# Nanobody substitutions against archaeal translation initiation factor 2 subunit beta

The target is translation initiation factor 2 subunit beta, from Archaea.

Target sequence: MVEYEKLLERAYSMLPSKSSSGGRFEMPVVESFTQGNKTIIKNFDEISQQLRREPKELLKYLSKELAVPVTVEGGRAVLQGRFNDRFLNEKLQRYVKLCVFCKECGKADTKIVEVEKGVKMVVCEACGARFPVRV

Starting nanobody, numbered sequentially along the chain: EVQLVESGGGLVQPGRSLTLSCAASGFTSGTGTAGWYRQAPGKQRELVAAINDFGTRYADSVKGRFTISRDNAKNSIYLQMNSLRPEDTALYYCARNYLTPTEIYVVWGQGTQVTVSS

Predicted structure:
Amino acid sequence: MVEYEKLLERAYSMLPSKSSSGGRFEMPVVESFTQGNKTIIKNFDEISQQLRREPKELLKYLSKELAVPVTVEGGRAVLQGRFNDRFLNEKLQRYVKLCVFCKECGKADTKIVEVEKGVKMVVCEACGARFPVRV
Amino acid sequence: EVQLVESGGGLVQPGRSLTLSCAASGFTSGTGTAGWYRQAPGKQRELVAAINDFGTRYADSVKGRFTISRDNAKNSIYLQMNSLRPEDTALYYCARNYLTPTEIYVVWGQGTQVTVSS
């Protein structure tokens, strides 16, 4: 069993087996490479779409967790530091647990809503629960 | 028009100290992640230190010698460089995230030269 399959298997085993939205949540996997003192996440746009999150929101999380400046270029995230795939996937998994799964019903059918400038909430589309974004 | 302006570089002897400053202007809101990078001749640019509201990050080569700090009121970040070595000779750049409602950019300064030699 390859290392990537082990990571995916662990992620799925930690998630609800089914979603009320009619499909299983599939944990995205970071595909990245380093270039000089930068790390490029090649599939960043796809990850954002799979998590139903704006690229800017996910970038803010990564910048906070990694403590480096970040940007998006052509659907790819550019991190101004060197990080490997395993470390980035661990940070992404933490984001999903903290910000994507509903704290009431456990489903991943959530989105971020800005209720005031700078004030954001996670809203579960499956059960209607609302909770603040803490990341 | 956002700008980052570095200052404080110069020629110093090994073992001495310098403080670099990076002043930001034109940024409309908030503190983002900011940092110091350096590029020696013939080498790739590398992270030296970075800071945000939640923590700091240092390159292994400078831990214990360099300290990054921030003054949000002056919209500035600093790099205190102690026990300077010839290997620290480089052009030092400040970089900072600049946020718009739809995008995040990295803004770079023009750099300040630090030369450590006897």

The structures and binding effects described here all come from computation, not measurement.

## R57Y

According to the prediction, R57Y makes the binder far worse at holding the target. In the starting nanobody, Arg57 of CDR2 hydrogen-bonds to the backbone of target Leu66 and lies against target Phe83. With tyrosine there, no reliable bound arrangement emerges. The rigid ring probably cannot reproduce the reach and hydrogen-bonding geometry of arginine. The starting nanobody remains the parent, the best design so far and the base for the next substitution.

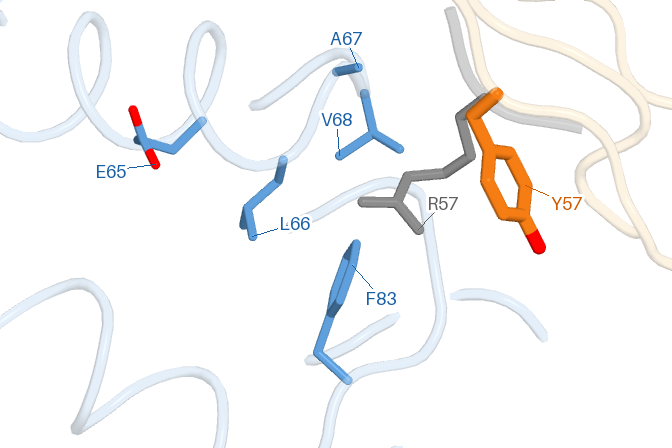
R57Y laid onto the parent's pose, with the old side chain in gray, the new one in orange, and target residues including Leu66 and Phe83 in blue. Throughout, dashed lines are the polar contacts of just the one model drawn; some don't hold up in repeat predictions, and the text doesn't count them.

## V106T

Predicted engagement of the target wanes sharply with V106T. Val106, in the binder's CDR3, rests against target Pro69, Val70 and Thr71, whereas the threonine design cannot be placed with confidence. Threonine has nearly the shape of valine but trades a methyl for a hydroxyl, which suggests a penalty for burying a polar group here. Valine stays.

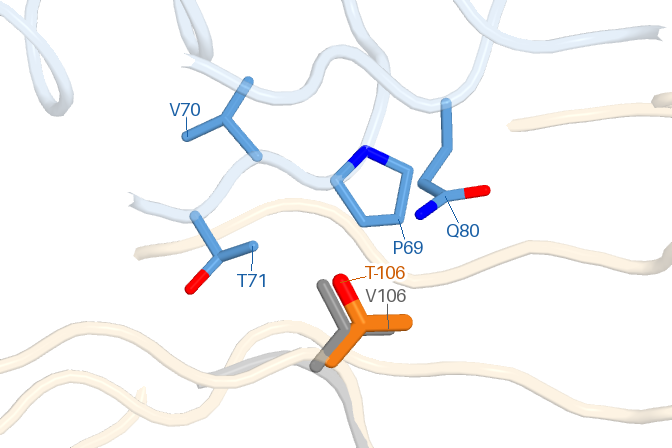
V106T superimposed on the parent's pose, beside target Pro69, Val70, Thr71 and Gln80.

## T100V

T100V likely disfavors complex formation by a wide margin. Thr100 of CDR3 hydrogen-bonds to target Lys56 through its own backbone, and the valine design has no dependable binding mode. That contact does not explain the loss, since valine offers the same backbone groups. The threonine hydroxyl may help shape the loop, and the parent keeps it.

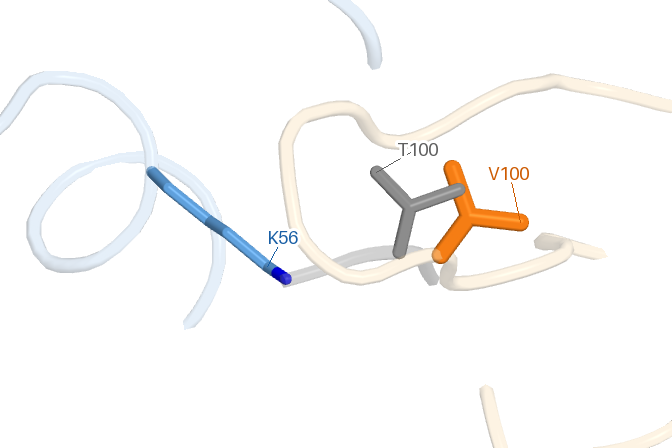
T100V next to target Lys56.

## T33I

Built from the parent, the T33I design is predicted to be much the weaker binder. Thr33 of CDR1 hydrogen-bonds to target Ser63 while fitting against target Ala67, Val68 and Pro69. Isoleucine removes the hydroxyl and adds bulk, and either change could be why the binder no longer settles into a clear position. The substitution is dropped.

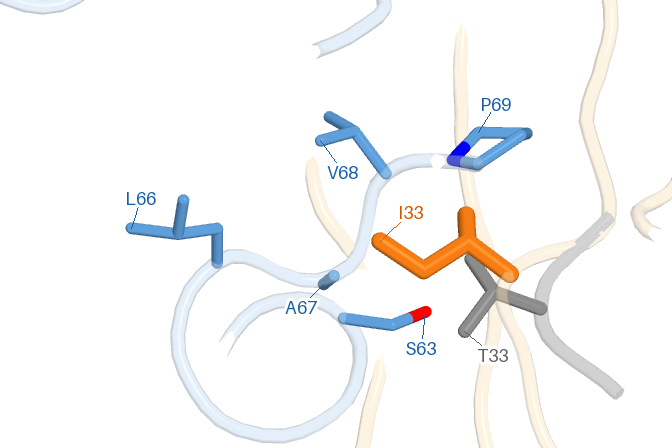
T33I overlaid on the parent's pose, among target Ser63, Ala67, Val68 and Pro69.

## L99D

The L99D design is computed to engage the target more strongly than the parent does. Leu99 of CDR3 only lies against target Lys56 and Lys60, while aspartate forms salt bridges with them. Placing a negative charge beside these positive side chains is the probable source of the gain. Elsewhere, binder Asn52 picks up contact with target Ala67, and binder Val106 loses touch with target Thr71. This design becomes the parent.

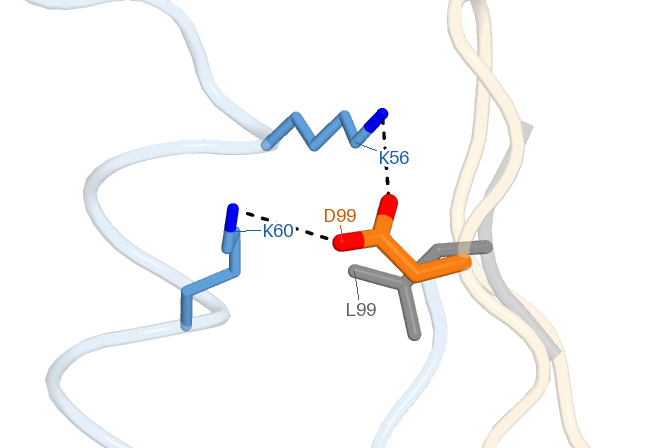
L99D with target Lys56 and Lys60.

## R57F

For R57F, the predicted binding verdict is strongly unfavorable. Phenylalanine has no side-chain donor to replace the hydrogen bond from binder Arg57 to the backbone of target Leu66, and no convincing complex results. Taken with the tyrosine design, this suggests that an aromatic ring near target Phe83 cannot make up for the arginine, which stays.

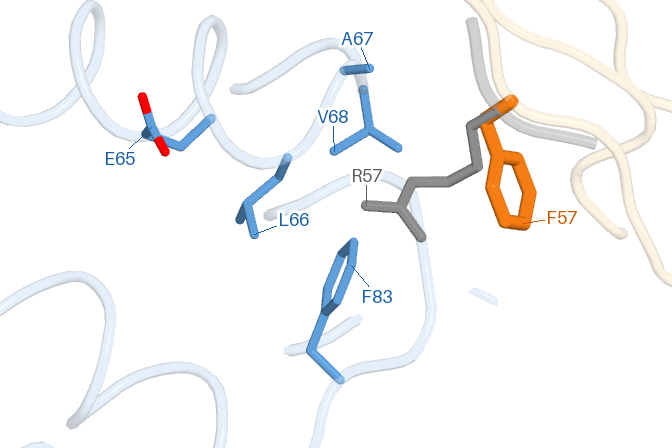
R57F laid onto the parent's pose, near target Leu66 and Phe83.

## R57E

According to the prediction, R57E leaves the binder far less able to hold the target. The contacts of binder Arg57 with target Leu66 and Phe83 give way to an uncertain placement. Glutamate is shorter, oppositely charged and unable to donate a hydrogen bond to a backbone carbonyl. Since aromatic and acidic replacements all fare badly, the position appears to need a long, flexible donor. The parent is unchanged.

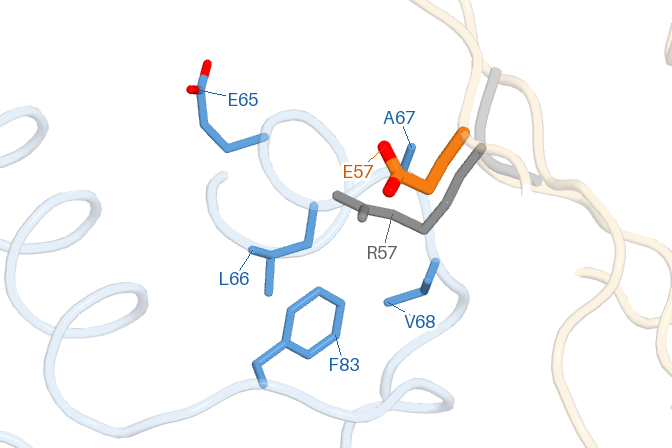
R57E beside target Glu65, Leu66 and Phe83.

## V106M

Modelled engagement of the target falls steeply with V106M. Binder Val106 sits against target Pro69 and Val70. Methionine keeps the contact with Pro69, leaves Val70 and reaches target Thr71 and Gln80.

Other contacts shift too. Binder Ile104 loses its backbone hydrogen bond to target Thr71, and binder Asn97 no longer packs against target Val70. A backbone hydrogen bond to target Asn37 passes from binder Leu47 to binder Arg45. The longer side chain seems to disturb the fit of CDR3 along the target strand. Together with V106T, this points to a site for a compact nonpolar residue, and valine is retained.

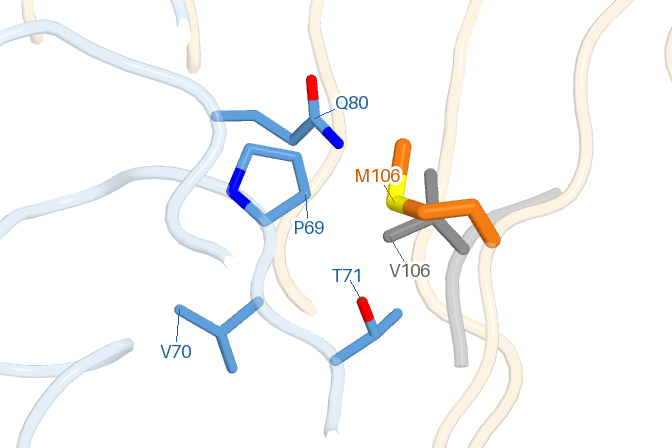
V106M with target Pro69, Val70, Thr71 and Gln80.

## F54W

F54W likely leaves complex formation about where it is. Either ring at this CDR2 position lies against target Lys64, and binder Ile104 loses contact with target Leu59 in the tryptophan design. The larger ring gains no new partner, so phenylalanine seems to supply enough surface already. The parent keeps Phe54.

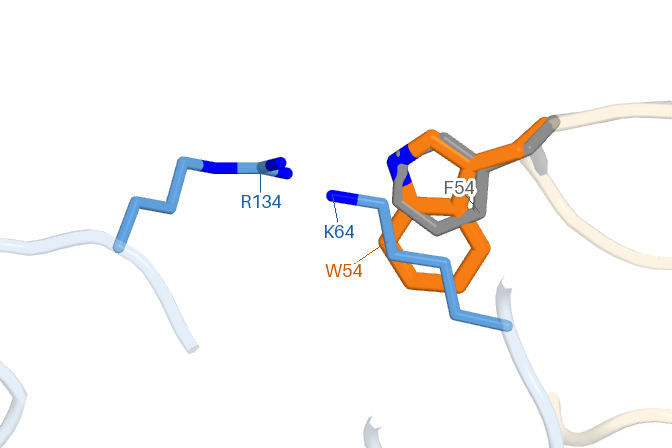
F54W near target Lys64 and Arg134.

## T33F

The T33F design, made from the parent, is expected to be the weaker binder by far. Phenylalanine cannot make the side-chain hydrogen bond from binder Thr33 to target Ser63, and it needs much more room beside target Ala67, Val68 and Pro69. No trustworthy bound structure is obtained. As with isoleucine, the likely reading is that a larger, purely nonpolar residue does not suit this spot. Threonine stays.

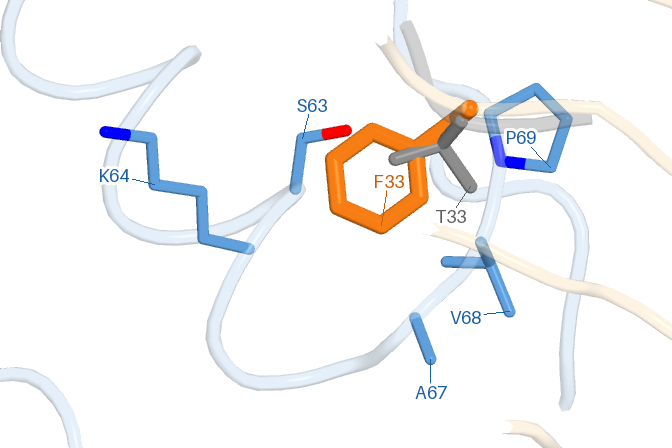
T33F among target Ser63, Lys64, Ala67, Val68 and Pro69.

## P101R

The P101R design is predicted to engage the target about as strongly as the parent does. Pro101 of CDR3 hydrogen-bonds through its backbone to target Lys56, and arginine preserves that bond. The side chain apparently contributes little, even when it carries the same charge as the lysine. The substitution is not carried forward.

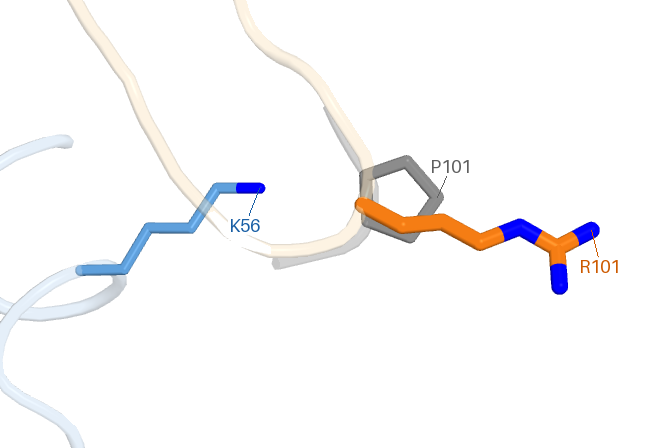
P101R beside target Lys56.

## I104M

For I104M, the computed binding verdict is favorable. Ile104 of CDR3 touches target Lys56 and Leu59 and makes a backbone hydrogen bond to target Thr71. Methionine keeps all of this and extends to target Lys60 and Val70, while Trp108 in the binder's framework gains contact with target Gln80. An unbranched, flexible side chain plausibly fills the space between the target's helix and strand better. This design, carrying L99D and I104M, becomes the parent.

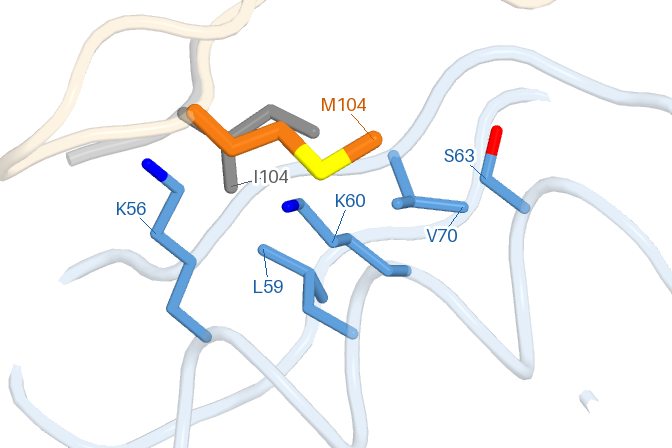
I104M with target Lys56, Leu59, Lys60 and Val70.

## N52S

According to the prediction, N52S makes the binder better at holding the target. Asn52 of CDR2 hydrogen-bonds to the backbone of target Ser63 and Lys64 and touches target Ala67. Serine gives up the bond to Ser63, keeps the other contacts and also packs against Lys64.

Its neighbors gain as well. The backbone of binder Asp53 now hydrogen-bonds to target Arg134, and binder Phe54 reaches target Tyr61 and Glu65, although binder Met104 loses contact with target Lys56. The smaller residue may let CDR2 sit closer to the target, outweighing the lost bond. N52S joins L99D and I104M in the parent.

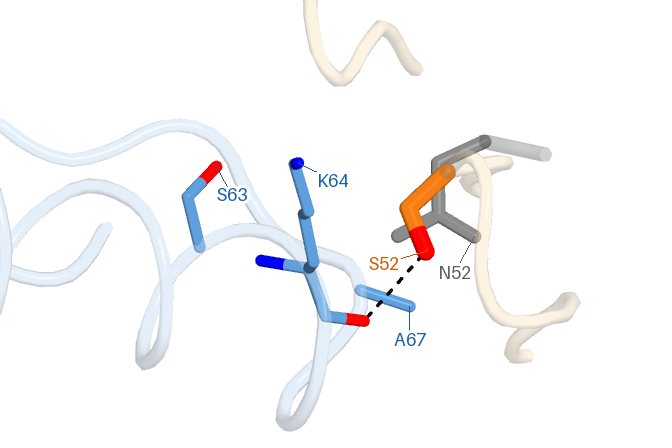
N52S beside target Ser63, Lys64 and Ala67.

## M104W

Predicted engagement of the target wanes with M104W. In the current parent, Met104 rests on target Leu59 and Lys60 and hydrogen-bonds through its backbone to target Thr71. Tryptophan retains these contacts and adds target Lys56 and Val70, but binder Thr33 loses its hydrogen bond to the backbone of target Ser63. The bulky ring may gain local contact at the expense of the fit nearby. Methionine stays.

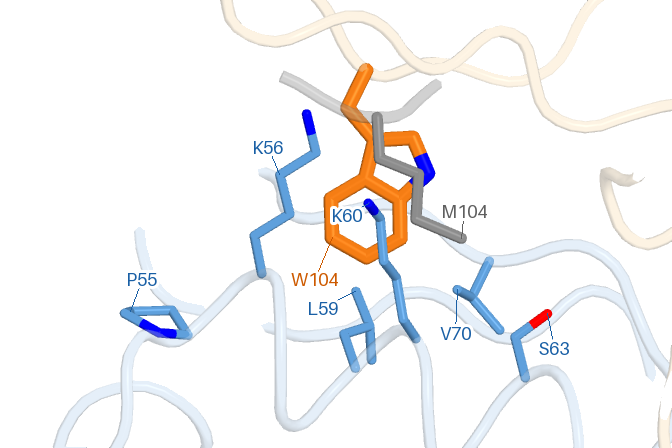
M104W among target Lys56, Leu59, Lys60, Ser63 and Val70.

## E103D

E103D likely has little effect on complex formation. Glu103 of CDR3 only grazes target Lys56, as does aspartate. Binder Pro101 loses its backbone hydrogen bond to that lysine without evident cost. Keeping the charge at the edge of the interface probably changes too little to matter, and the parent retains Glu103.

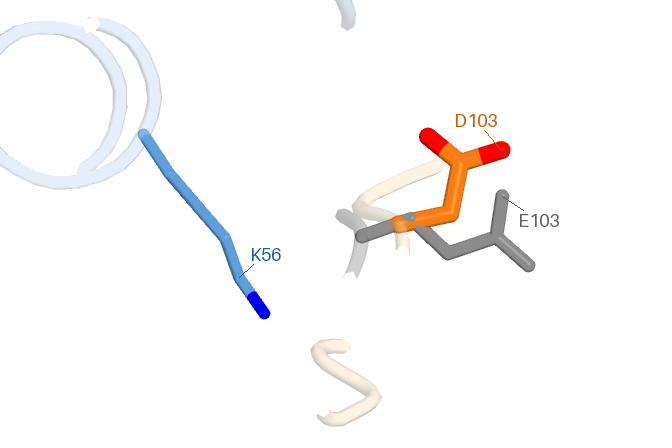
E103D near target Lys56.

## A34L

Derived from the parent, the A34L design is modelled as a much weaker binder. Ala34 of CDR1 makes only glancing contact with target Pro69, and leucine finds no consistent partner on the target. In CDR2, Asp53 loses its backbone hydrogen bond to target Arg134, and Phe54 parts from target Tyr61 and Val135. In the framework, Tyr37 gains contact with target Pro69, and Arg45 gains a backbone hydrogen bond to target Asn37. The added bulk may therefore act indirectly, shifting the binder to the detriment of CDR2. Alanine stays.

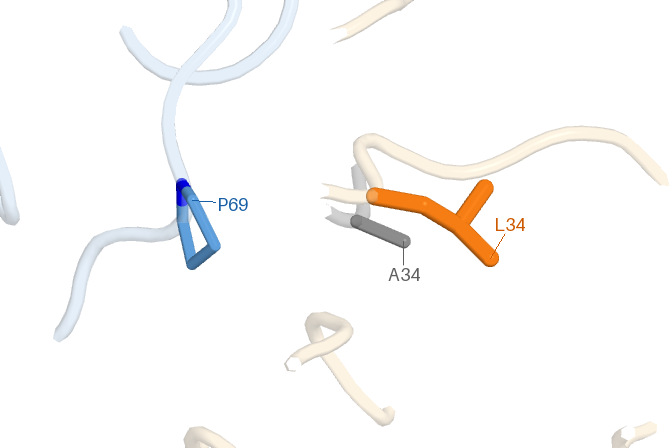
A34L with target Pro69.

## P101E

The P101E design is expected to engage the target about as strongly as the parent does. Glutamate at this CDR3 position keeps the backbone hydrogen bond to target Lys56 and forms no salt bridge with it. Proline, arginine and glutamate all fare alike, which supports the view that the side chain matters little here. The parent keeps Pro101.

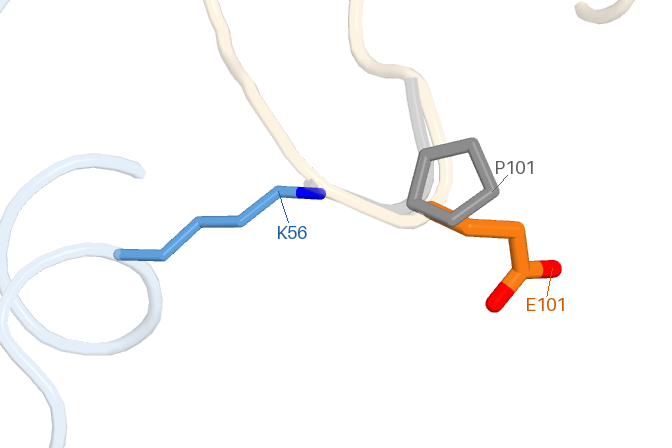
P101E next to target Lys56.

## N52S, L99D and I104M together

The best design overall carries N52S, L99D and I104M. It is predicted to bind far better than the starting nanobody, and its interface is modelled with confidence.

Final sequence: EVQLVESGGGLVQPGRSLTLSCAASGFTSGTGTAGWYRQAPGKQRELVAAISDFGTRYADSVKGRFTISRDNAKNSIYLQMNSLRPEDTALYYCARNYDTPTEMYVVWGQGTQVTVSS

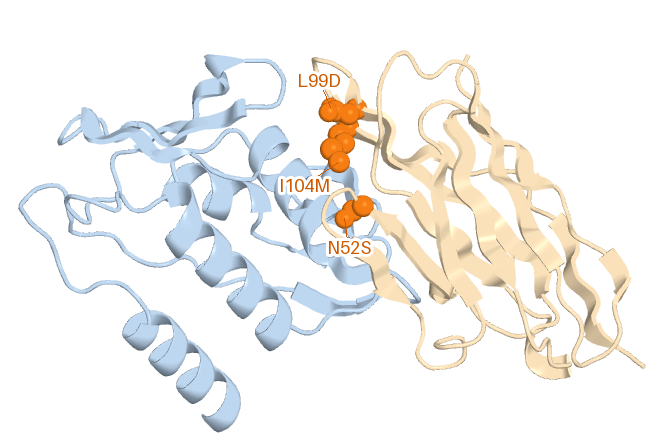
The whole final complex, with the target in pale blue, the binder in pale orange, and the side chains changed by N52S, L99D and I104M as orange spheres.

## What the predictions favor against this target

The favored binder covers the target helix around Lys56 to Leu66 and the loop and strand that follow, through Thr71. In CDR3, the predictions prefer an acidic residue at position 99, facing target Lys56 and Lys60. Position 104 does best with a flexible nonpolar side chain against target Leu59 and Lys60, with methionine ahead of both isoleucine and tryptophan. Position 106 calls for compact, nonpolar valine against target Pro69 and Val70.

In CDR1 and CDR2, the predictions favor small hydroxyl-bearing residues close to the helix: Thr33 at target Ser63, and Ser52 at the backbone of target Lys64. They also favor keeping binder Arg57 at target Leu66 and Phe83. Phenylalanine and tryptophan serve about equally at binder position 54.

Binder Asn97 contacts target Ser63, Pro69 and Val70, and framework Tyr37 and Trp108 meet target Gln80, but these positions are untested. The substitutions tried at binder positions 101 and 103 make little predicted difference.

The largest predicted losses mark what to avoid in the binder: larger nonpolar residues at 33 or 34, aromatic or acidic residues at 57, a polar or longer side chain at 106, and valine at 100. Ala34 and Thr100 deserve particular care, because their side chains make little or no contact with the target, yet the replacement tried at each is predicted to weaken binding severely.